The binder covers a patch of β-strands and neighbouring loops on a thioesterase domain-containing protein from Sphingosinicellaceae, where aromatic side chains and prolines lie among charged residues. It is a 126-residue nanobody that reaches this surface mainly through CDR2 and CDR3. Every structure and binding verdict here is computed, and none is measured.

Target sequence: MSTERTKRRTLVETEGPFEGWTRWHAENYNRFSDLIGPSWFKWDGGGIGEGKVVCRIPTEQRHANWQDYLHGGFLMAFIDQVLFAVAMPSLREHSAVTLTCNTEFVGGGKVGTPLDGSGEIVKETGKTIFIRGELYQPDNLICAFSGVLRKFPRK

Starting nanobody: QVQLQESGGGLVMTGGSLRLSCAVSGRTSSIYTYAWFRQAPGKEREFVSGMDLIGGYTYSADSVKDRFTISRDKTKNTVYLQMNSLKPEDTAVYYCAASKKLAGLFPSRPSEYDYWGQGTQVTVSS

A model of the two together, with the target as the first chain:
């Protein structure tokens, strides 16, 4: 009964400026990620888990803090997406939740410039994925972060 | 295999303009970024302007910001550098570069680029 209502969480772009990239949330699901706007990711080795992943989110005035830099809350929200993109090869048969996300805000992000994020798995156990990474804009390190995801079987 | 060939260099007076072209051939479907670098005699190669093909985002070194503009003609597979308000300190060999890597933290570093042209000389006279 519910199988026809299964919605895709990602979609590989077949045209436009992001051709060949994967859009993280292809449809509006009325969820928190829709509030920060669409984002994309791509593995530069060709397939998921091959090489490094780069995540990108366009930035707009609504992402700004009072000083017109990118808001810390927006940065942390995007970090959570980057954590899951990095972990994607390990989540084929698992769901996950974020246990920790430790972030150093080391630079100001500019509104109107795309925000990128990347990272790597430092260690993985049967239940736990340890990740580190960065958010950045061209020649501008904005965040350094580490995160821990807890895996559990997909229903 | 990607080949890059620059053209359009030459002698120009201070305050003048030039447009450099970079003809791109070969397997270009794997290219994510293009950039222009320059190298004056006795100096290191320095970043001038770059283009991320994802979203069409462009960025330039502060020294040429507002004077130089990178652009691309997809149908001709050609990258351009429009140089306006030229100064004697812009005198250099200009190189076109391309990368198969997605944009990284330091796109102004030459080590981020996989393919290079042979360069075209720009000389700005007083």
């Amino acid at each position: 009964m519910s199988t026809e209502r299964t919605k895709r969480r990602t979609l590989v772009e077949t045209e436009g400026p992001f051709e060949g990239w994967t859009r993280w949330h292809a449809e509006n699901y009325n969820r928190f990620s829709d509030l920060i706007g669409p984002s994309w990711f791509k593995w530069d080795g060709g397939g998921i888990g091959e090489g490094k992943v780069v995540c990108r989110i366009p930035t707009e005035q609504r992402h700004a803090n009072w000083q017109d830099y990118l808001h810390g809350g927006f940065l942390m929200a995007f970090i959570d997406q980057v954590l899951f993109a990095v972990a994607m090869p390990s989540l084929r048969e698992h769901s996950a939740v974020t246990l920790t996300c430790n972030t150093e805000f080391v630079g100001g992000g500019k509104v109107g410039t795309p925000l990128d994020g990347s990272g790597e798995i430092v260690k993985e156990t049967g239940k736990t994925i340890f990740i580190r990474g960065e958010l950045y804009q061209p020649d501008n390190l904005i965040c350094a972060f580490s995160g821990v995801l807890r895996k559990f079987p997909r229903k | 295999q990607v080949q890059l060939q620059e053209s359009g260099g030459g002698l120009v007076m201070t305050g003048g303009s030039l447009r450099l072209s970079c003809a791109v051939s070969g397997r270009t479907s794997s290219i994510y970024t293009y950039a222009w670098f320059r190298q004056a005699p006795g100096k290191e190669r320095e970043f001038v302007s770059g283009m991320d093909l994802i979203g069409g985002y462009t960025y330039s070194a502060d020294s040429v910001k507002d004077r130089f503009t990178i652009s691309r003609d997809k149908t001709k597979n050609t990258v351009y550098l429009q140089m306006n308000s030229l100064k004697p300190e812009d005198t250099a060999v200009y190189y076109c570069a391309a990368s198969k890597k997605l944009a990284g933290l330091f796109p102004s570093r030459p080590s981020e680029y996989d393919y290079w042209g042979q360069g075209t000389q720009v000389t700005v006279s007083s």

Numbering runs sequentially along each chain, without an antibody scheme. Swaps are always in the binder, and each round is compared with the parent, the best design so far.

Round 1 makes four swaps: L53→T, Y59→N, L102→I and L105→R. In CDR2, L53 grazes target P17 and Y59 rests on target P138. In CDR3, L102 sits against target W21, K42, D44 and V54, while L105 lies on target Y136, N140 and L141, with a backbone hydrogen bond to D139.

Predicted binding is stronger, and this becomes the parent. R105 forms a salt bridge with target E134 while holding on to Y136 and D139, and I102 keeps the same neighbours. T53 and N59 touch little. Binder A103 gains target D116, while binder Y32 and Y57 lose packing. This round alone cannot assign the credit.

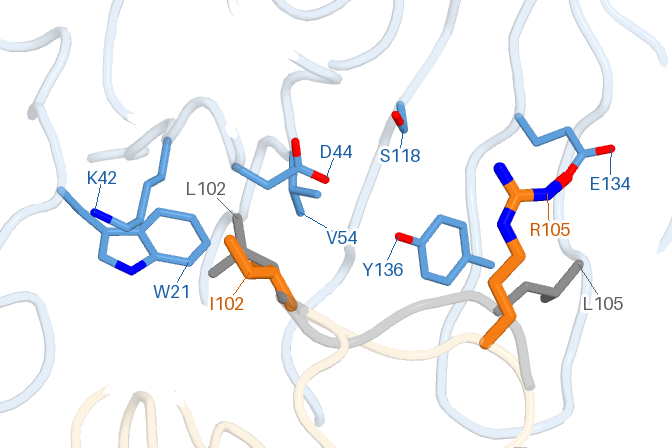
L105→R and L102→I near target W21, K42, E134 and Y136, with old side chains gray, new ones orange and target residues blue. These views use one predicted model apiece and draw its polar contacts as dashes; the text goes by what most predictions agree on, which may be fewer bonds.

Round 2 tries A103→Y in CDR3, where alanine packs against target D116 and hydrogen-bonds to target Y136 through its backbone. The swap is predicted to be severely damaging. No reliable pose emerges, perhaps because a methyl group's space cannot hold an aromatic ring.

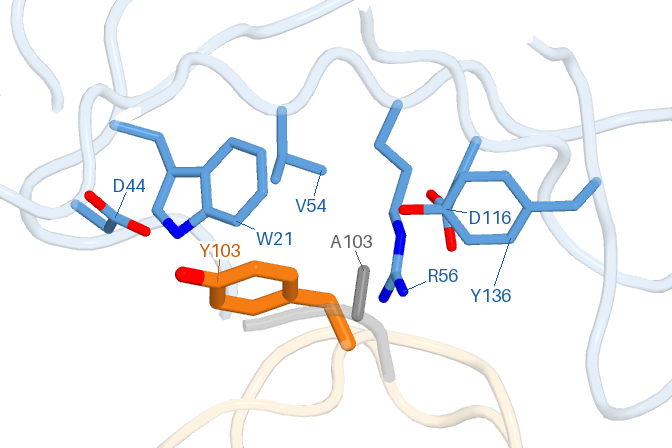
A103→Y laid onto the parent's pose, near target R56, D116 and Y136.

Round 3 makes the reversal I102→L, at the position touching target W21, K42, D44 and V54. Predicted binding is weaker, so isoleucine stays. Leucine meets the same residues, so the contacts do not explain the difference. Isoleucine branches closer to the backbone and may fit the spot better.

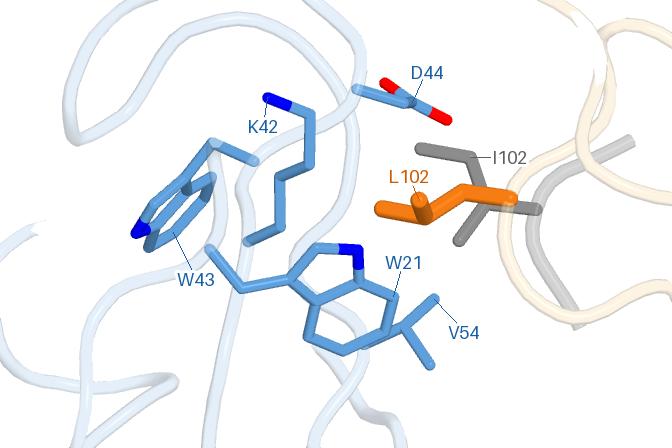
I102→L among target W21, K42, D44 and V54.

Round 4 tests G55→R at a CDR2 glycine that only brushes target P17. This is predicted to impair binding badly, and the complex cannot be modelled with confidence. The loop may need glycine's small size or backbone freedom.

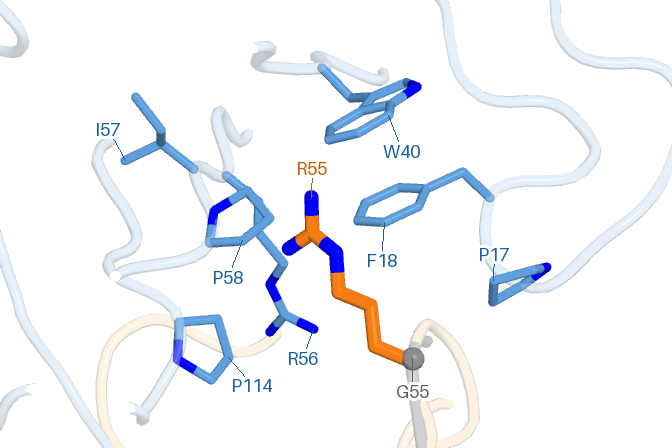
G55→R laid onto the parent's pose, near target P17, F18 and R56.

Round 5 pairs I54→F with F106→S. Binder I54 nestles against target F18, W21 and R56, while F106 in CDR3 hardly reaches target D139. Predicted binding is far weaker, with no dependable pose. The new ring could crowd the interface, or losing F106 could unsettle CDR3, and the two cannot be separated.

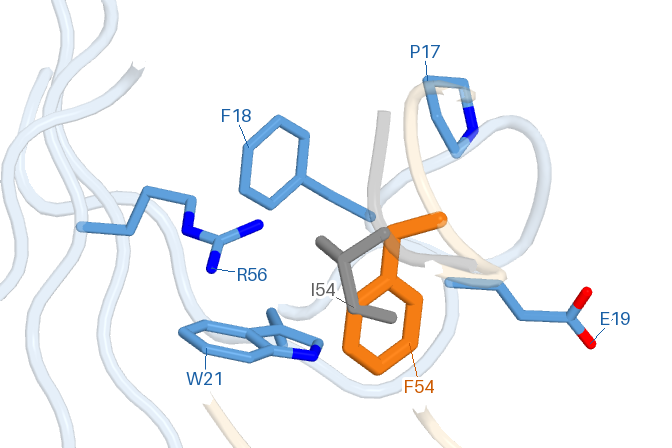
I54→F laid onto the parent's pose, near target F18, W21 and R56.

Round 6 combines N59→Y and G104→L. N59 skims target P138 and D139, and G104 skims target Y136. The pair is predicted to be advantageous and gives the new parent. Restored Y59 packs on target P138, while L104 only grazes target Y136 and P138. Aromatic rings often sit well on proline, which makes tyrosine a plausible contributor, but neither swap is tested alone.

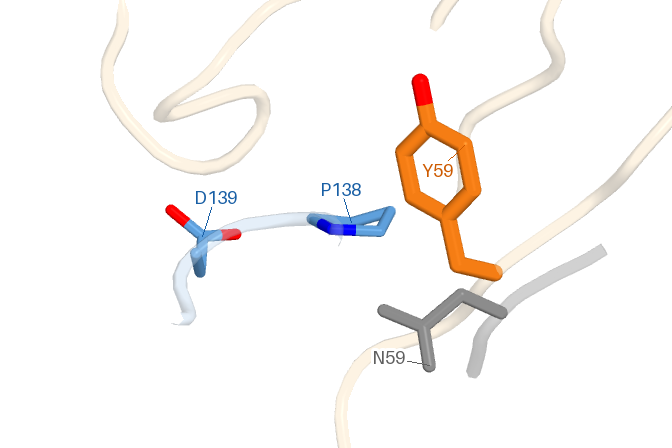
N59→Y beside target P138 and D139.

Round 7 repeats A103→Y in this parent, where alanine still contacts target D116 and Y136. Predicted binding is again much weaker, and no credible pose is found. The new neighbour at binder position 104 does not seem to make room for the ring.

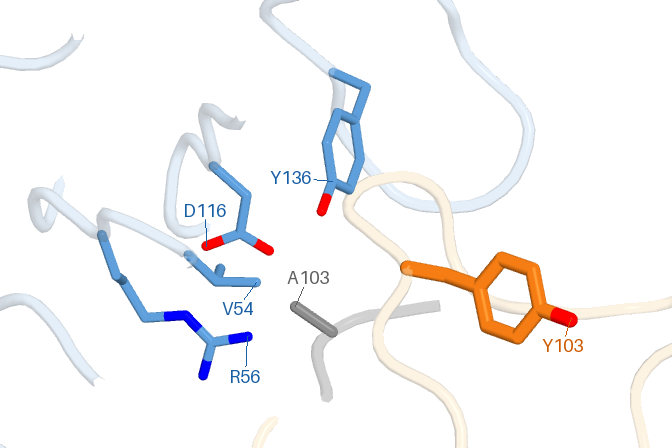
A103→Y laid onto the parent's pose, near target V54, R56, D116 and Y136.

Round 8 tries R105→L. The arginine pairs with target E134, lies on target Y136 and bonds backbone to backbone with target D139. The swap is predicted to be tolerated, with no real gain, so R105 stays. Leucine loses the salt bridge, keeps the other contacts and adds target L141. Nonpolar packing may compensate for the charge pair, or the shared contacts may matter most.

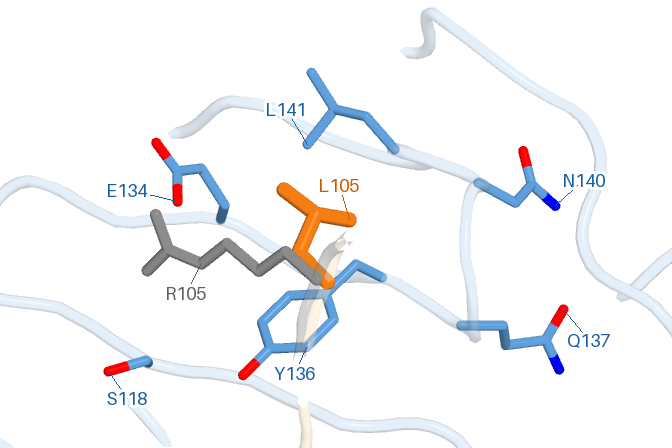
R105→L near target E134, Y136 and L141.

Round 9 tests G55→Y, where the glycine now shares a backbone hydrogen bond with target P17. It is predicted to impair binding severely, leaving no trustworthy pose. Arginine and tyrosine differ in charge but are both large, which suggests a problem of space or loop shape.

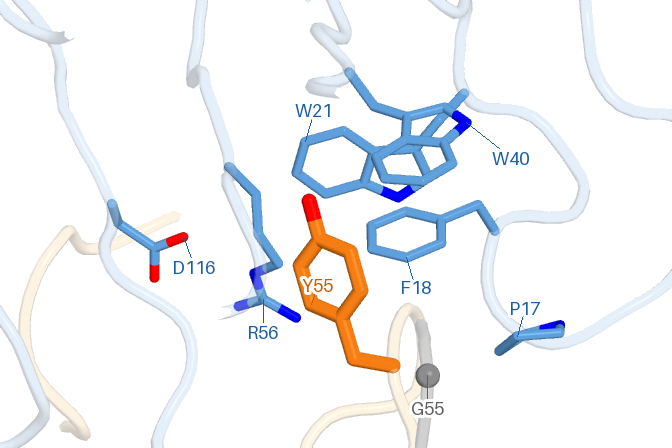
G55→Y laid onto the parent's pose, near target P17, F18 and W21.

Round 10 makes D52→E in CDR2, lengthening the side chain that forms a salt bridge with target R56. Predicted binding is far weaker, and the binder's placement becomes uncertain. The charge is unchanged, so the extra methylene probably puts the carboxylate where it does not fit.

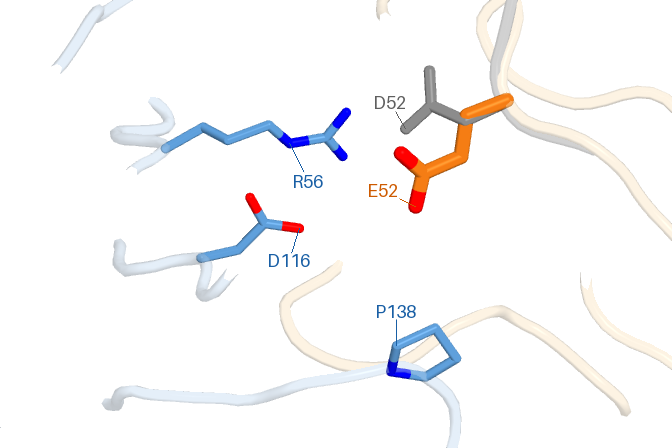
D52→E laid onto the parent's pose, near target R56, D116 and P138.

Round 11 tries I54→D. The isoleucine packs on target F18 and W21, and its backbone hydrogen-bonds to target R56. Predicted binding is about the same, and the parent is kept. Aspartate gives up those contacts and only brushes target P17 and E19. The contacts do not explain why this costs so little, but a large nonpolar group seems dispensable here.

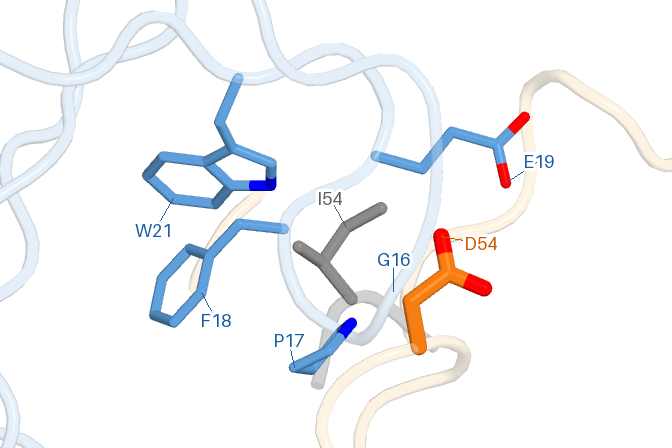
I54→D near target P17, F18, E19 and W21.

Round 12 tests D52→N, replacing the partner of target R56 with a neutral side chain of similar size. The change is predicted to be damaging and is dropped. Asparagine keeps a hydrogen bond to R56 in place of the salt bridge, and binder A103 loses its backbone bond to target Y136. Together with the glutamate result, this suggests that both charge and length matter.

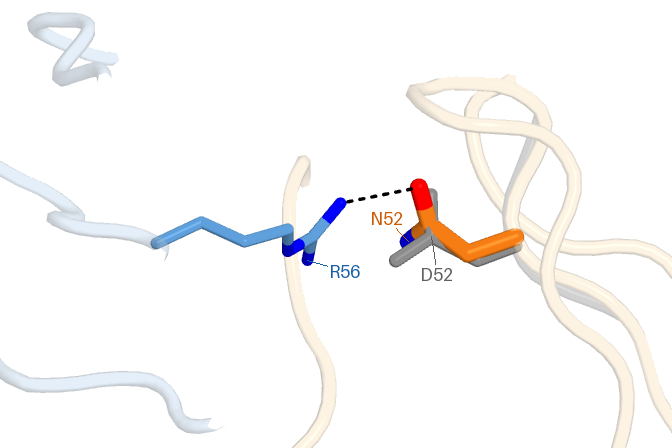
D52→N beside target R56.

Round 13 makes I54→T, again at the isoleucine contacting target F18, W21 and R56. This is predicted to improve binding and becomes the parent. Threonine packs on all three, keeps the backbone bond to R56 and adds a hydrogen bond to W21. It probably benefits from combining isoleucine's branched shape with a hydroxyl, whereas aspartate, though polar, does not settle against these rings.

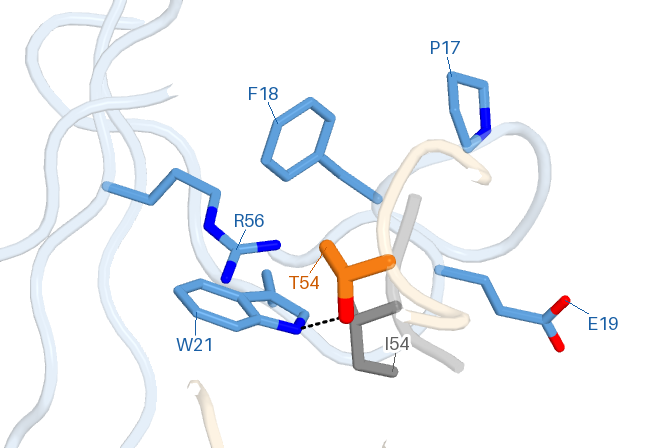
I54→T near target F18, W21 and R56.

Round 14 combines Y32→G, T53→L, T54→V and I102→L. Y32 in CDR1 leans on target K42, T53 grazes target P17, T54 bonds to target W21 and R56, and I102 occupies its usual site beside W21. Predicted binding is weaker, so none is kept. G32 has no stable contact, and L53 still only grazes P17. The binder's new valine packs like threonine but lacks the hydrogen bond to W21, and L102 loses target V54. Several losses could contribute, and only I102→L has been tried alone.

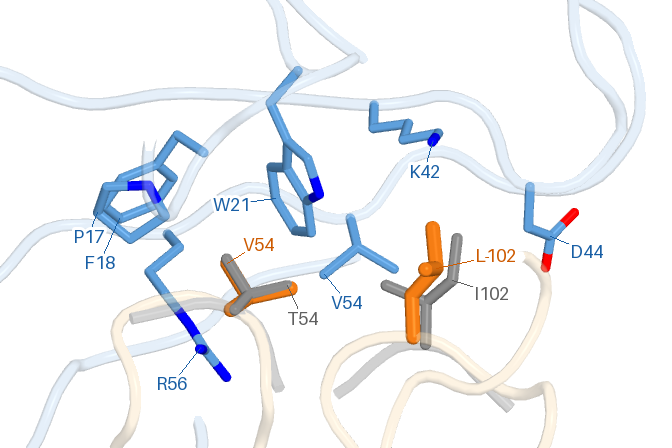
T54→V and I102→L near target F18, W21, K42, V54 and R56.

Round 15 tries S108→H in CDR3, where serine hydrogen-bonds to target D139 through both backbone and side chain. Predicted binding is essentially unchanged, so serine stays. Histidine loses the backbone bond but keeps a side-chain bond and packs on D139, while binder A103 gains packing on target Y136. These changes may roughly cancel.

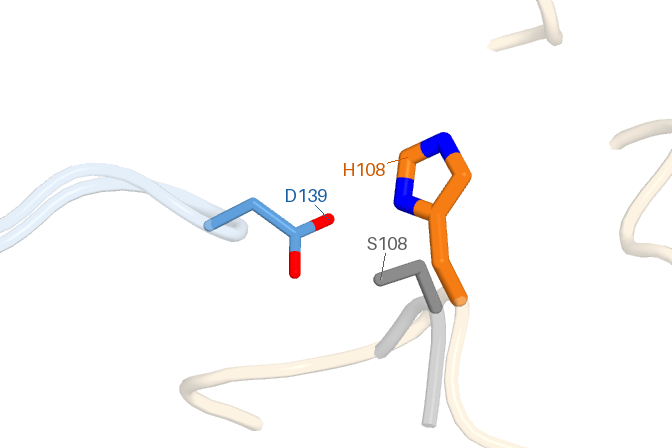
S108→H beside target D139.

Round 16 combines I102→L, R105→E, P107→F and S108→F. I102 contacts target W21, K42, D44 and V54, R105 pairs with target E134, P107 rests on target P138 and D139, and S108 bonds to D139. The set is predicted to be highly damaging and yields no convincing pose. Glutamate may repel target E134, and the phenylalanines may crowd the D139 loop, but no single swap can be blamed.

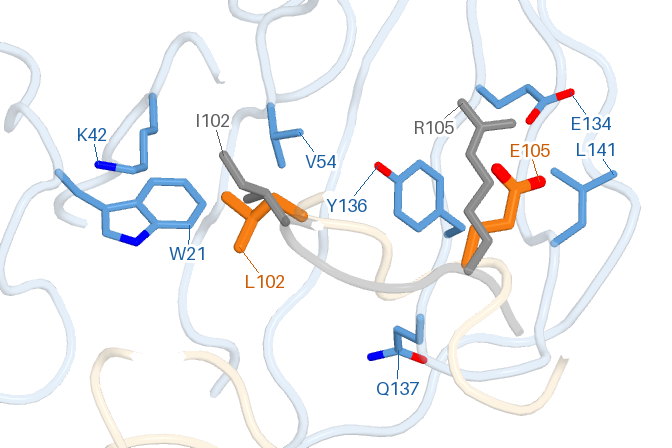
R105→E and I102→L near target W21, K42, E134 and Y136.

The best design is the one from round 13, carrying L53→T, I54→T, L102→I, G104→L and L105→R. Its predicted binding is far stronger than the starting nanobody's, and its interface is modelled with confidence.

Final nanobody: QVQLQESGGGLVMTGGSLRLSCAVSGRTSSIYTYAWFRQAPGKEREFVSGMDTTGGYTYSADSVKDRFTISRDKTKNTVYLQMNSLKPEDTAVYYCAASKKIALRFPSRPSEYDYWGQGTQVTVSS

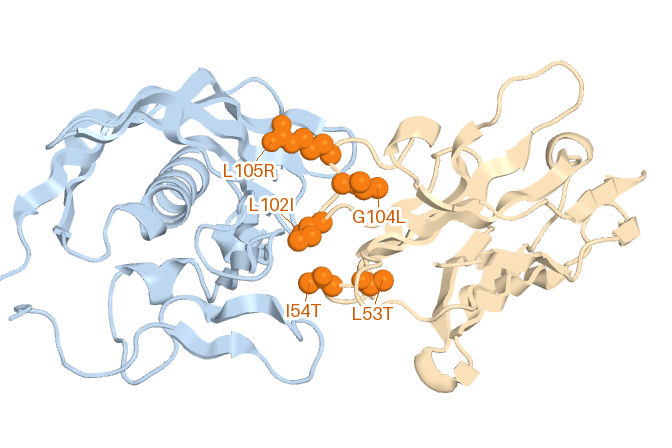
The final complex, with the target pale blue, the binder pale orange and side chains that differ from the start as orange spheres.

Against this target, the predictions favor a short acidic side chain, aspartate, at binder position 52 to meet target R56. At 54 they favor threonine, which packs on target F18 and W21 and hydrogen-bonds to W21. At 102 they prefer isoleucine to leucine against target W21, K42, D44 and V54. Binder G55 and A103 are best left small.

The target's Y136–D139 stretch accepts arginine or leucine at binder 105, both packing on Y136 and bonding to the D139 backbone, and a hydrogen-bonding serine or histidine at 108. Binder Y32 on target K42, Y57 on target T113 and P114, and Y59 and P107 on target P138 complete the modelled interface, though their separate contributions are untested.

The predictions argue against bulky side chains at binder 55 and 103, and against lengthening or neutralizing D52. Aromatics at 54, 107 and 108 and an acid at 105 also warrant caution, though they appear only in combined swaps.